# A nanobody against a Chlamydiota ribosome hibernation promoting factor

The binder covers a patch of the Chlamydiota ribosome hibernation promoting factor where a helix runs alongside an exposed strand edge. The patch mixes hydrophobic side chains, charged residues and backbone groups available for hydrogen bonding.

Target: MVDKSKFENEGYTLDITGKNLTITDAIKTHVVEKLSKIEKFTNNILEVVVMLEVQKLAHTASIVMKFLHFRIQVHATTVDLYAAIDGAFQKLTKLIRKYKSKLQDHKAKDVSSIDMRVHVLKPIDELEDINDEIEKANLEEELKKYKIPEVVAKETLPLKMLTQDEAIMKLELSGDHFLIYKEEEDQKLKVIYKRDEDHLGIVEIEK

Starting nanobody: EVQLVESGGGLVQAGGSLRLSCVASGINISDDVMAWYRQPPGNERDWVATIGIRPFYYADSVKGRFTVSRDNAKNTLYLQMNSLEPEDTATYYCWDDSNKIWGQGTLVTVSS

Predicted complex (target, then binder):
Amino acid sequence: MVDKSKFENEGYTLDITGKNLTITDAIKTHVVEKLSKIEKFTNNILEVVVMLEVQKLAHTASIVMKFLHFRIQVHATTVDLYAAIDGAFQKLTKLIRKYKSKLQDHKAKDVSSIDMRVHVLKPIDELEDINDEIEKANLEEELKKYKIPEVVAKETLPLKMLTQDEAIMKLELSGDHFLIYKEEEDQKLKVIYKRDEDHLGIVEIEK
Amino acid sequence: EVQLVESGGGLVQAGGSLRLSCVASGINISDDVMAWYRQPPGNERDWVATIGIRPFYYADSVKGRFTVSRDNAKNTLYLQMNSLEPEDTATYYCWDDSNKIWGQGTLVTVSS
Repeated sequence: MVDKSKFENEGYTLDITGKNLTITDAIKTHVVEKLSKIEKFTNNILEVVVMLEVQKLAHTASIVMKFLHFRIQVHATTVDLYAAIDGAFQKLTKLIRKYKSKLQDHKAKDVSSIDMRVHVLKPIDELEDINDEIEKANLEEELKKYKIPEVVAKETLPLKMLTQDEAIMKLELSGDHFLIYKEEEDQKLKVIYKRDEDHLGIVEIEK
Repeated sequence: EVQLVESGGGLVQAGGSLRLSCVASGINISDDVMAWYRQPPGNERDWVATIGIRPFYYADSVKGRFTVSRDNAKNTLYLQMNSLEPEDTATYYCWDDSNKIWGQGTLVTVSS
């Protein structure tokens, strides 16, 4: 009566998309096999999205793995698609192992709302087929120099209170170039960012 | 004497549901990459869904209608098919990608 009503870890969705390539059955199986090995190190996966892209000779695999309170994003680019997939999963595995104990204990608290404007850039002309036939070559070339991206969406993201170590972890896990946070120890607003491949910077923002 | 045996196929009206089973014998499928394929009459086999230990990955044509699952205690793979359409008519096959073994198939016919 009670024996099968309490299954935990029922699974998560996987989506694989391709740009300039076909997602073959061999690719599907390879990705699923790699995920099965990672699951031995973590149980709390909610969703995985894999994007595979070929651009000339560059094969890029990008993986977003979502958990309840954070996400991990990695990518790898090689001259071979399967090597790119394997490299991305290798980076993902390293991050999961590095932060395994902290992933369950981390609690970030919201302290205020900050409007983070998301600029989704669209071509100005949604009638491009018709308008492209009316070419004013000299005028269009000069107008390209002054073309201003349009804001098509606005988001509000919560400001997180983090220690420096937590901010480093979140930046590394997200794959983003920067993270805005409030430092737990001194209560100051800070931006942590990737300065170059080997260094991070922390900017203290004045009130 | 390793085999996969599908069952649960049959005739169903559009909008109906069926659950297919694939029982493995001679091997343990608990950690295997398993899949469902289907072969519509007069056509080649098409991929339907793949399951690893936890991830589920579905063909776009069946997303939201079909659910793949596994019962390790019974060494059985399932395919729950809901909101069936006549285009789902096919012979459905179980595939163990880890061992490269096909089942014998079970026929699903969806009538309008």

Residues are numbered sequentially along each chain, without an antibody numbering scheme. All structures and binding effects here are computed, not measured, and may be mistaken. Each mutant is built on and compared with the template, the best design so far, beginning with the starting nanobody.

## 1. I51L/I53V/R54G

The way I read the prediction, I51L/I53V/R54G is a large loss for binding. In the template's CDR2 loop, Ile51 grazes target Val32, Ile53 rests on target Ser36, and Arg54 pairs backbones with target Tyr12 while reaching Glu39 and Thr42. The mutant has no reliable pose. Glycine removes that reach and adds flexibility, a plausible cause.

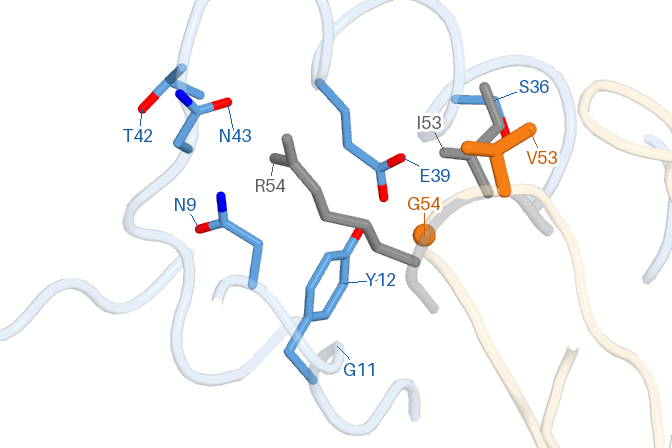
R54G and I53V overlaid on the template pose near target Tyr12, Ser36 and Glu39, with old side chains gray, new ones orange and target residues blue. Here and below, any dashes link polar atoms that lie close in one sampled model; the text goes by what most predictions agree on, which may be fewer bonds.

## 2. P55Q/Y57W

The P55Q/Y57W variant is predicted to bind the target much worse. Binder Pro55 sits against target Tyr12 and Leu35, while binder Tyr57 lies across Leu14, Asp15, Ile16 and Lys28 and hydrogen-bonds to the Ile16 backbone. No convincing complex emerges. Glutamine may be too polar for its spot, or tryptophan too bulky.

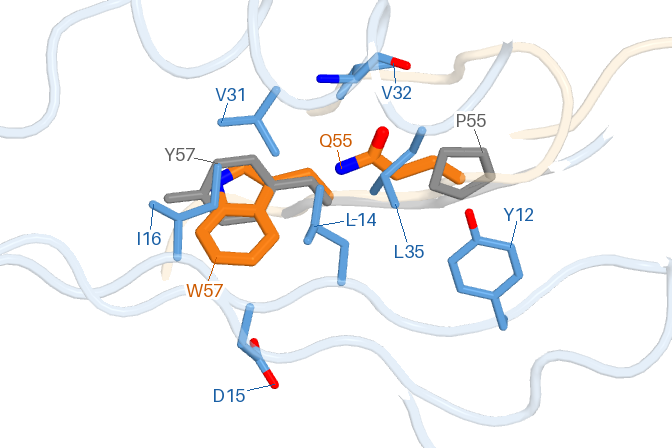
P55Q and Y57W overlaid on the template pose near target Tyr12, Ile16 and Leu35.

## 3. R54Y/F56L/Y57I

R54Y/F56L/Y57I is likely a major setback, going by the model. Binder Phe56 touches target Glu10 and Gly11 and pairs backbones with Tyr12 and Leu14, much like a neighboring strand. The mutant replaces it and both flanking anchors, Arg54 and Tyr57, and its placement is too uncertain to single out a culprit.

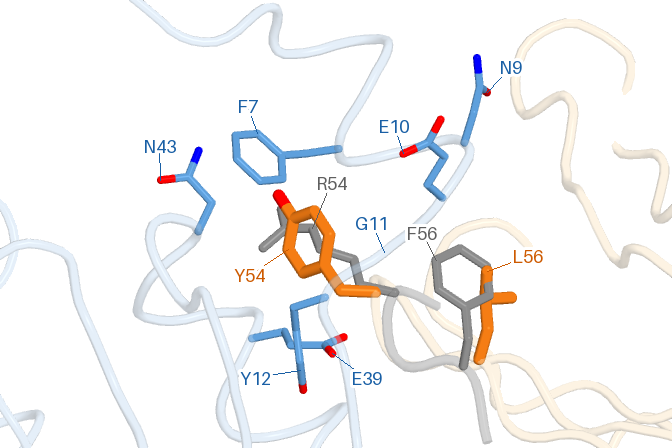
R54Y and F56L near target Glu10, Tyr12 and Glu39.

## 4. V33I/F56D/Y57R

Applied to the template, V33I/F56D/Y57R is predicted to strongly disfavor binding. Val33, in CDR1, meets the target helix at Thr29, Val32 and Glu33. Isoleucine is a modest change there, but Asp56 could repel target Glu10, and Arg57 would trade a ring for a charge near target Lys28. Without a trustworthy pose, these remain guesses.

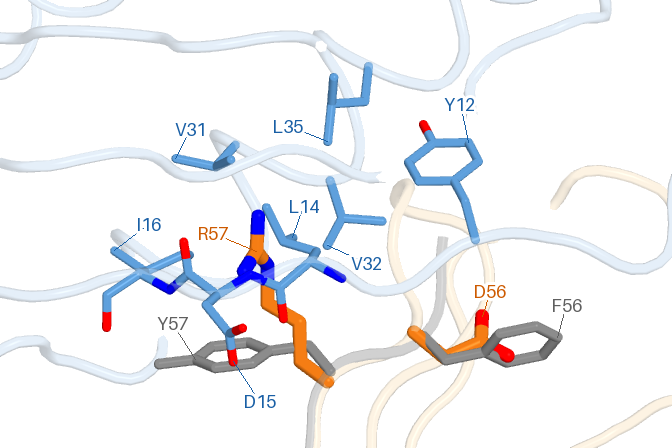
F56D and Y57R overlaid on the template pose near target Tyr12, Leu14 and Asp15.

## 5. P55H/F56R/Y57T

P55H/F56R/Y57T renders the modelled binder far less sticky toward the target. The mutations cover the stretch of CDR2 lying along the target strand, and the docking becomes uncertain. Histidine may fit poorly beside target Leu35, and threonine is probably too short to cover the surface that Tyr57 does.

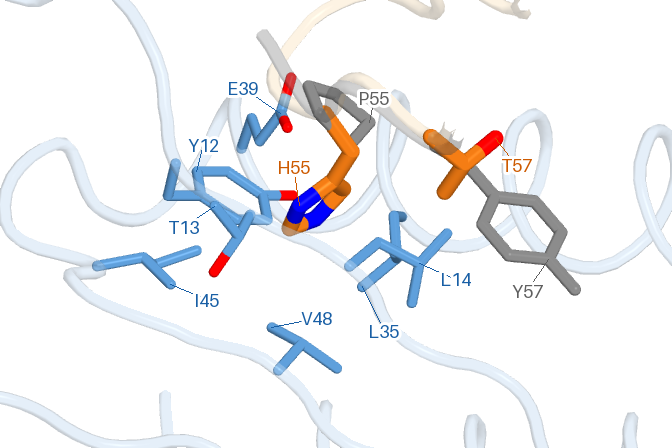
P55H and Y57T overlaid on the template pose near target Tyr12, Leu14 and Leu35.

## 6. T50P/G52S/D97G

In the T50P/G52S/D97G variant, the binder's predicted hold is much weaker, with no dependable pose. Binder Thr50 contacts target Val32, Gly52 skims Val32 and Ser36, and CDR3's Asp97 touches Thr29 close to the like-charged Glu33. Removing that charge could help, but proline may distort the strand leading into CDR2.

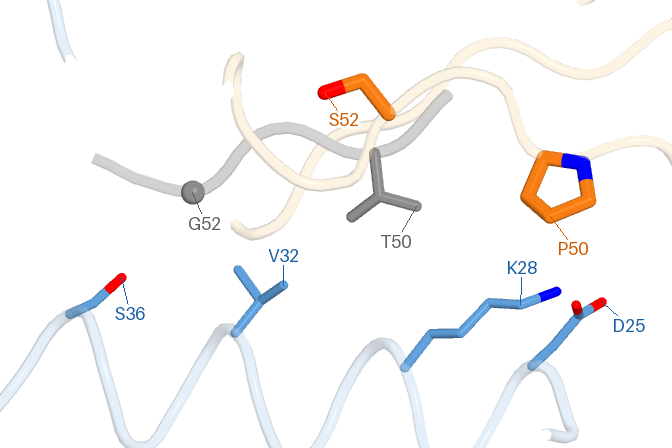
T50P and G52S overlaid on the template pose near target Val32 and Ser36.

## 7. G52K/I53L/F56V

As I read the model, G52K/I53L/F56V is a heavy loss for binding. Binder Gly52 and Ile53 face the target helix around Ser36, and Phe56 follows the strand. The mutant finds no clear seat. A lysine crowded against hydrophobic target Val32 is one possible reason.

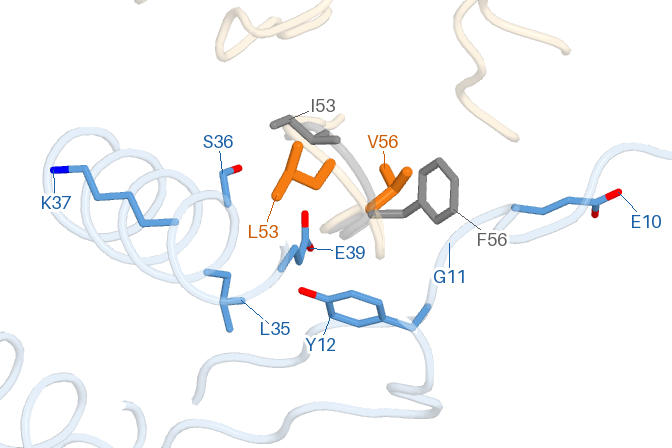
I53L and F56V overlaid on the template pose near target Glu10, Tyr12 and Ser36.

## 8. F56R/D97N

The F56R/D97N variant is predicted to bind the target better, and becomes the template. Binder Arg56 keeps the backbone pairing with target Tyr12 and Leu14 and adds a hydrogen bond to the Glu10 backbone. Asn97 still touches target Thr29 and now hydrogen-bonds to Glu33, where aspartate put two negative charges together. Binder Pro55 also gains target Leu14, while Val33 loses Thr29.

Both mutations suit an acidic neighborhood, though neither is tested alone. F56R also appears in mutant 5, which suggests its partners caused that loss.

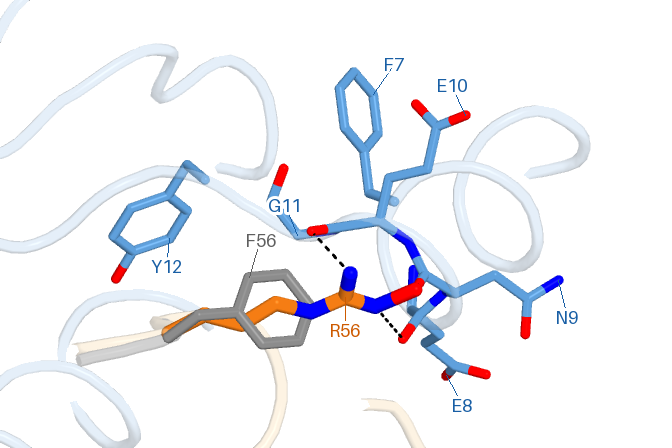
F56R near target Glu10, Gly11 and Tyr12.

## 9. R54F/R56K/Y57E

By prediction, R54F/R56K/Y57E is likely a severe setback. Lysine keeps the charge at binder position 56, but phenylalanine cannot reproduce Arg54's hydrogen bond, now to the target's Asn43 backbone. Glutamate would also put an acid beside target Asp15 in place of Tyr57's ring. No credible pose is available to test either explanation.

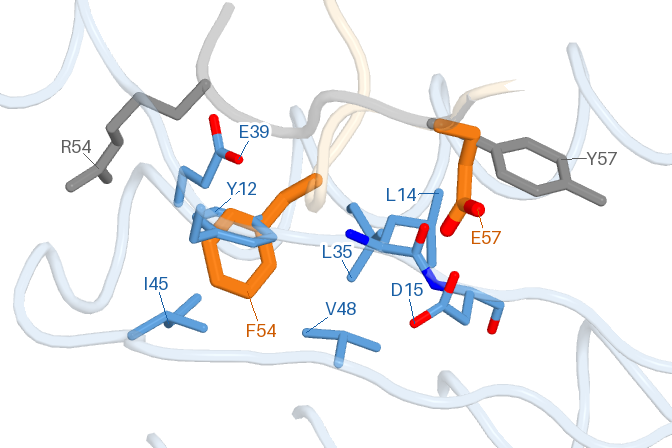
R54F and Y57E overlaid on the template pose near target Tyr12, Asp15 and Glu39.

## 10. T50F/G52I/P55H

Applied to the template, T50F/G52I/P55H sharply disfavors binding in the model. Binder Thr50 and Gly52 both face target Val32, and Pro55 nestles among Tyr12, Leu14 and Leu35. Enlarging all three may overfill the space or put the wrong shapes in it, but the resulting complex is too uncertain to tell.

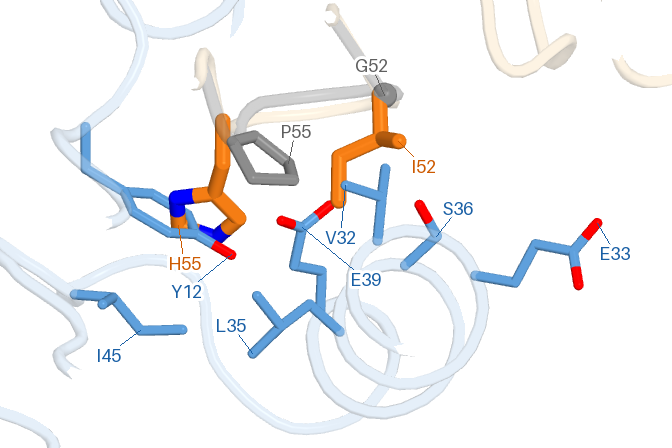
G52I and P55H overlaid on the template pose near target Tyr12, Val32 and Leu35.

## 11. V33I/G52T

V33I/G52T is expected to render the binder much less sticky. Binder Val33 rests on target Val32, which Gly52 only brushes, and the mutant loses any well-defined placement. Threonine branches right next to the backbone, which might strain the loop where glycine sat.

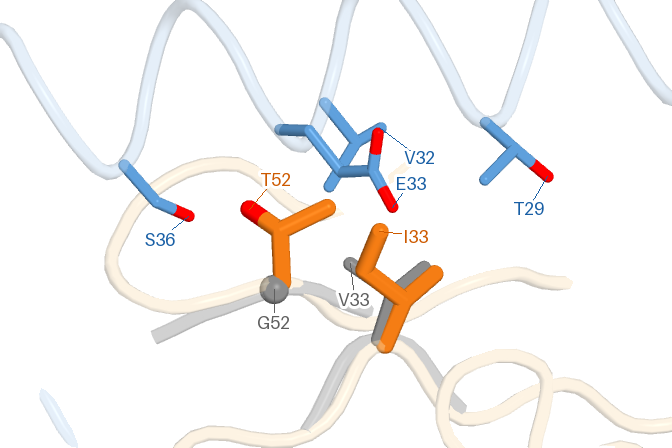
V33I and G52T overlaid on the template pose near target Thr29, Val32 and Ser36.

## 12. N28T/D31N/I53N

In the N28T/D31N/I53N variant, the binder's computed hold is stronger, making this the new template. The contacts do not explain why. CDR1 positions 28 and 31 make no lasting target contact before or after, and Asn53 grazes target Ser36 and Glu39 as isoleucine did. Binder Asn97 even loses its hydrogen bond to target Glu33. Shedding a negative charge near an acidic surface might contribute.

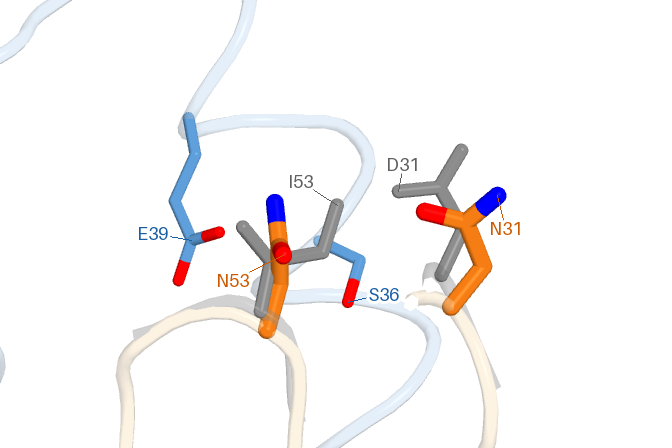
I53N and D31N, with target Ser36 and Glu39.

## 13. R54Y/R56Y

The way I see the prediction, R54Y/R56Y is a big loss for binding. Both binder arginines pair backbones with the target strand, and Arg54 also contacts Glu39 and Asn43. Tyrosines could pair the same way, yet no reliable pose forms. Since the start tolerates an aromatic ring at position 56, losing Arg54 is the likelier cause.

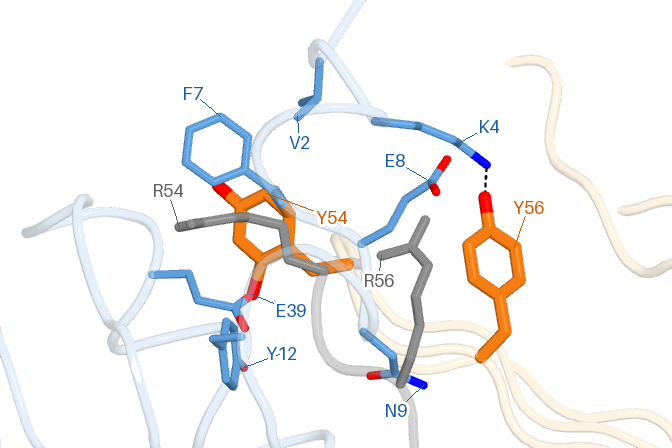
R54Y and R56Y near target Glu8, Tyr12 and Glu39.

## 14. V33L/G52L/P55I

The V33L/G52L/P55I variant binds the target better in the model and takes over as the template. Binder Leu33 reaches target Thr29 as well as Val32. Leu52 lies against Val32, Glu33 and Ser36, where glycine offered almost nothing. Ile55 keeps proline's contacts with Tyr12, Leu14 and Leu35 and extends to Val32, Ser36 and Glu39.

Binder Thr50 also regains target Val32, and Arg54 bonds to the Glu39 backbone, while Tyr57 loses its hydrogen bond to Ile16. Fuller hydrophobic packing probably explains the gain, with the credit shared. Shape seems to matter too, since mutants carrying Ile33 or Ile52 fared badly.

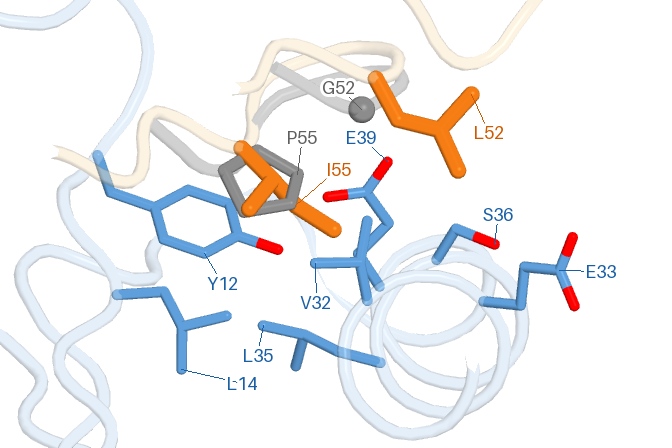
G52L and P55I near target Tyr12, Val32, Leu35 and Ser36.

## 15. I55L/Y57L/N97F

I55L/Y57L/N97F is likely a large setback for predicted binding. Binder Ile55 bridges the target's strand and helix, Tyr57 covers Leu14 through Ile16, and Asn97 only skims Thr29 and Glu33. The mutant cannot be placed with confidence. Leucine may be a poor substitute for either isoleucine's shape or tyrosine's flat ring.

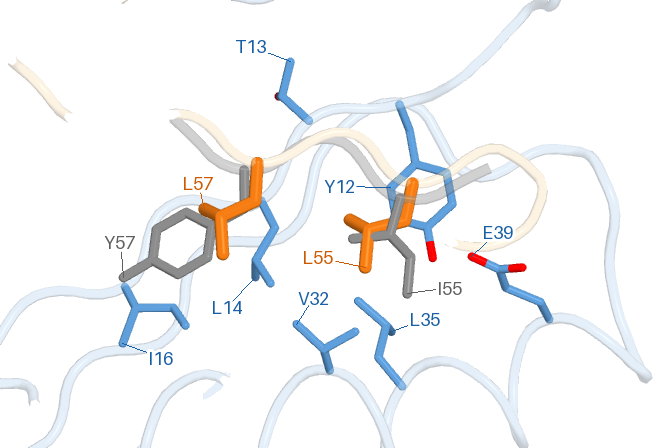
I55L and Y57L overlaid on the template pose near target Leu14, Ile16 and Leu35.

## 16. R56I/Y57H

Applied to the template, R56I/Y57H is predicted to disfavor binding, and is set aside. Binder Ile56 preserves the backbone pairing with target Tyr12 and Leu14. His57 touches the same residues as tyrosine and adds a hydrogen bond to the Leu14 backbone. However, binder Asn53 and Arg54 lose their hydrogen bonds to target Glu39. That change, the smaller ring or the lost positive charge could account for the decline.

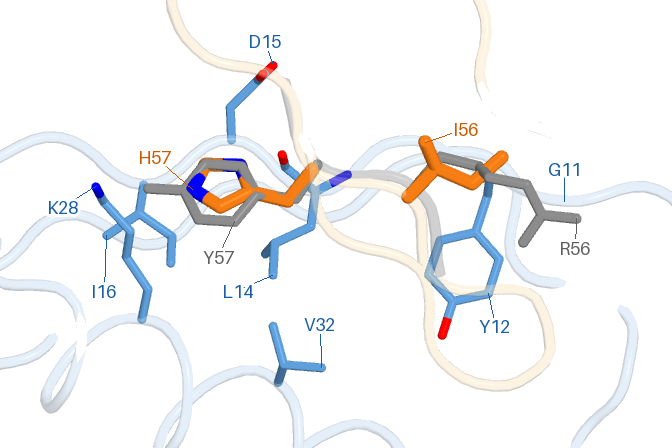
R56I and Y57H near target Tyr12, Leu14 and Ile16.

## What this target wants

The best design is mutant 14, which combines F56R/D97N, N28T/D31N/I53N and V33L/G52L/P55I. Its modelled interface is confident, and it is predicted to bind far better than the start.

Final nanobody: EVQLVESGGGLVQAGGSLRLSCVASGITISNDLMAWYRQPPGNERDWVATILNRIRYYADSVKGRFTVSRDNAKNTLYLQMNSLEPEDTATYYCWDNSNKIWGQGTLVTVSS

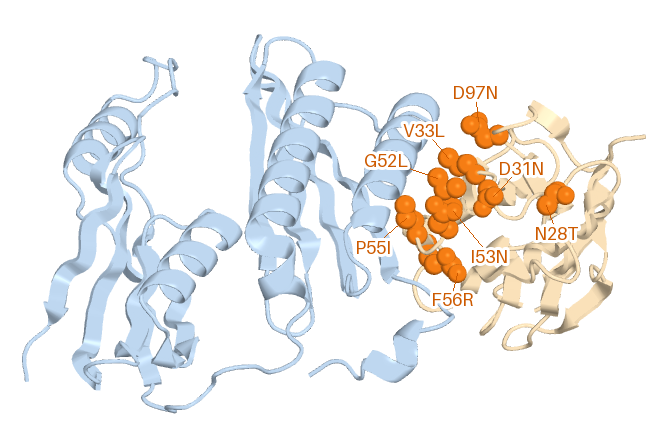
The final complex, with the target pale blue, the binder pale orange and side chains that differ from the start as orange spheres.

The predictions favor a CDR2 that pairs with the target strand at Tyr12 and Leu14 through binder positions 54 and 56. They favor keeping Arg54, which reaches the backbone of target Glu39, Thr42 and Asn43, and Tyr57, which covers Leu14 through Ile16 and Lys28. Every mutant replacing either fares worse, though always alongside other mutations. Position 56 is more tolerant, with arginine in the best design.

Against the helix, the favored set is hydrophobic: Leu33 and Leu52 around target Val32, and Ile55 between helix and strand. Neutral, polar asparagines suit binder positions 53 and 97, near target Glu39 and Glu33. The framework adds Tyr37 against target Asp25, Trp47 against Lys28 and a salt bridge from Lys63 to Asp15, none of them varied here.

With the caution that mutations always come in groups, the predictions argue against acids near the target's acidic residues, polar side chains at 55, proline or phenylalanine in place of Thr50, and treating leucine and isoleucine as interchangeable.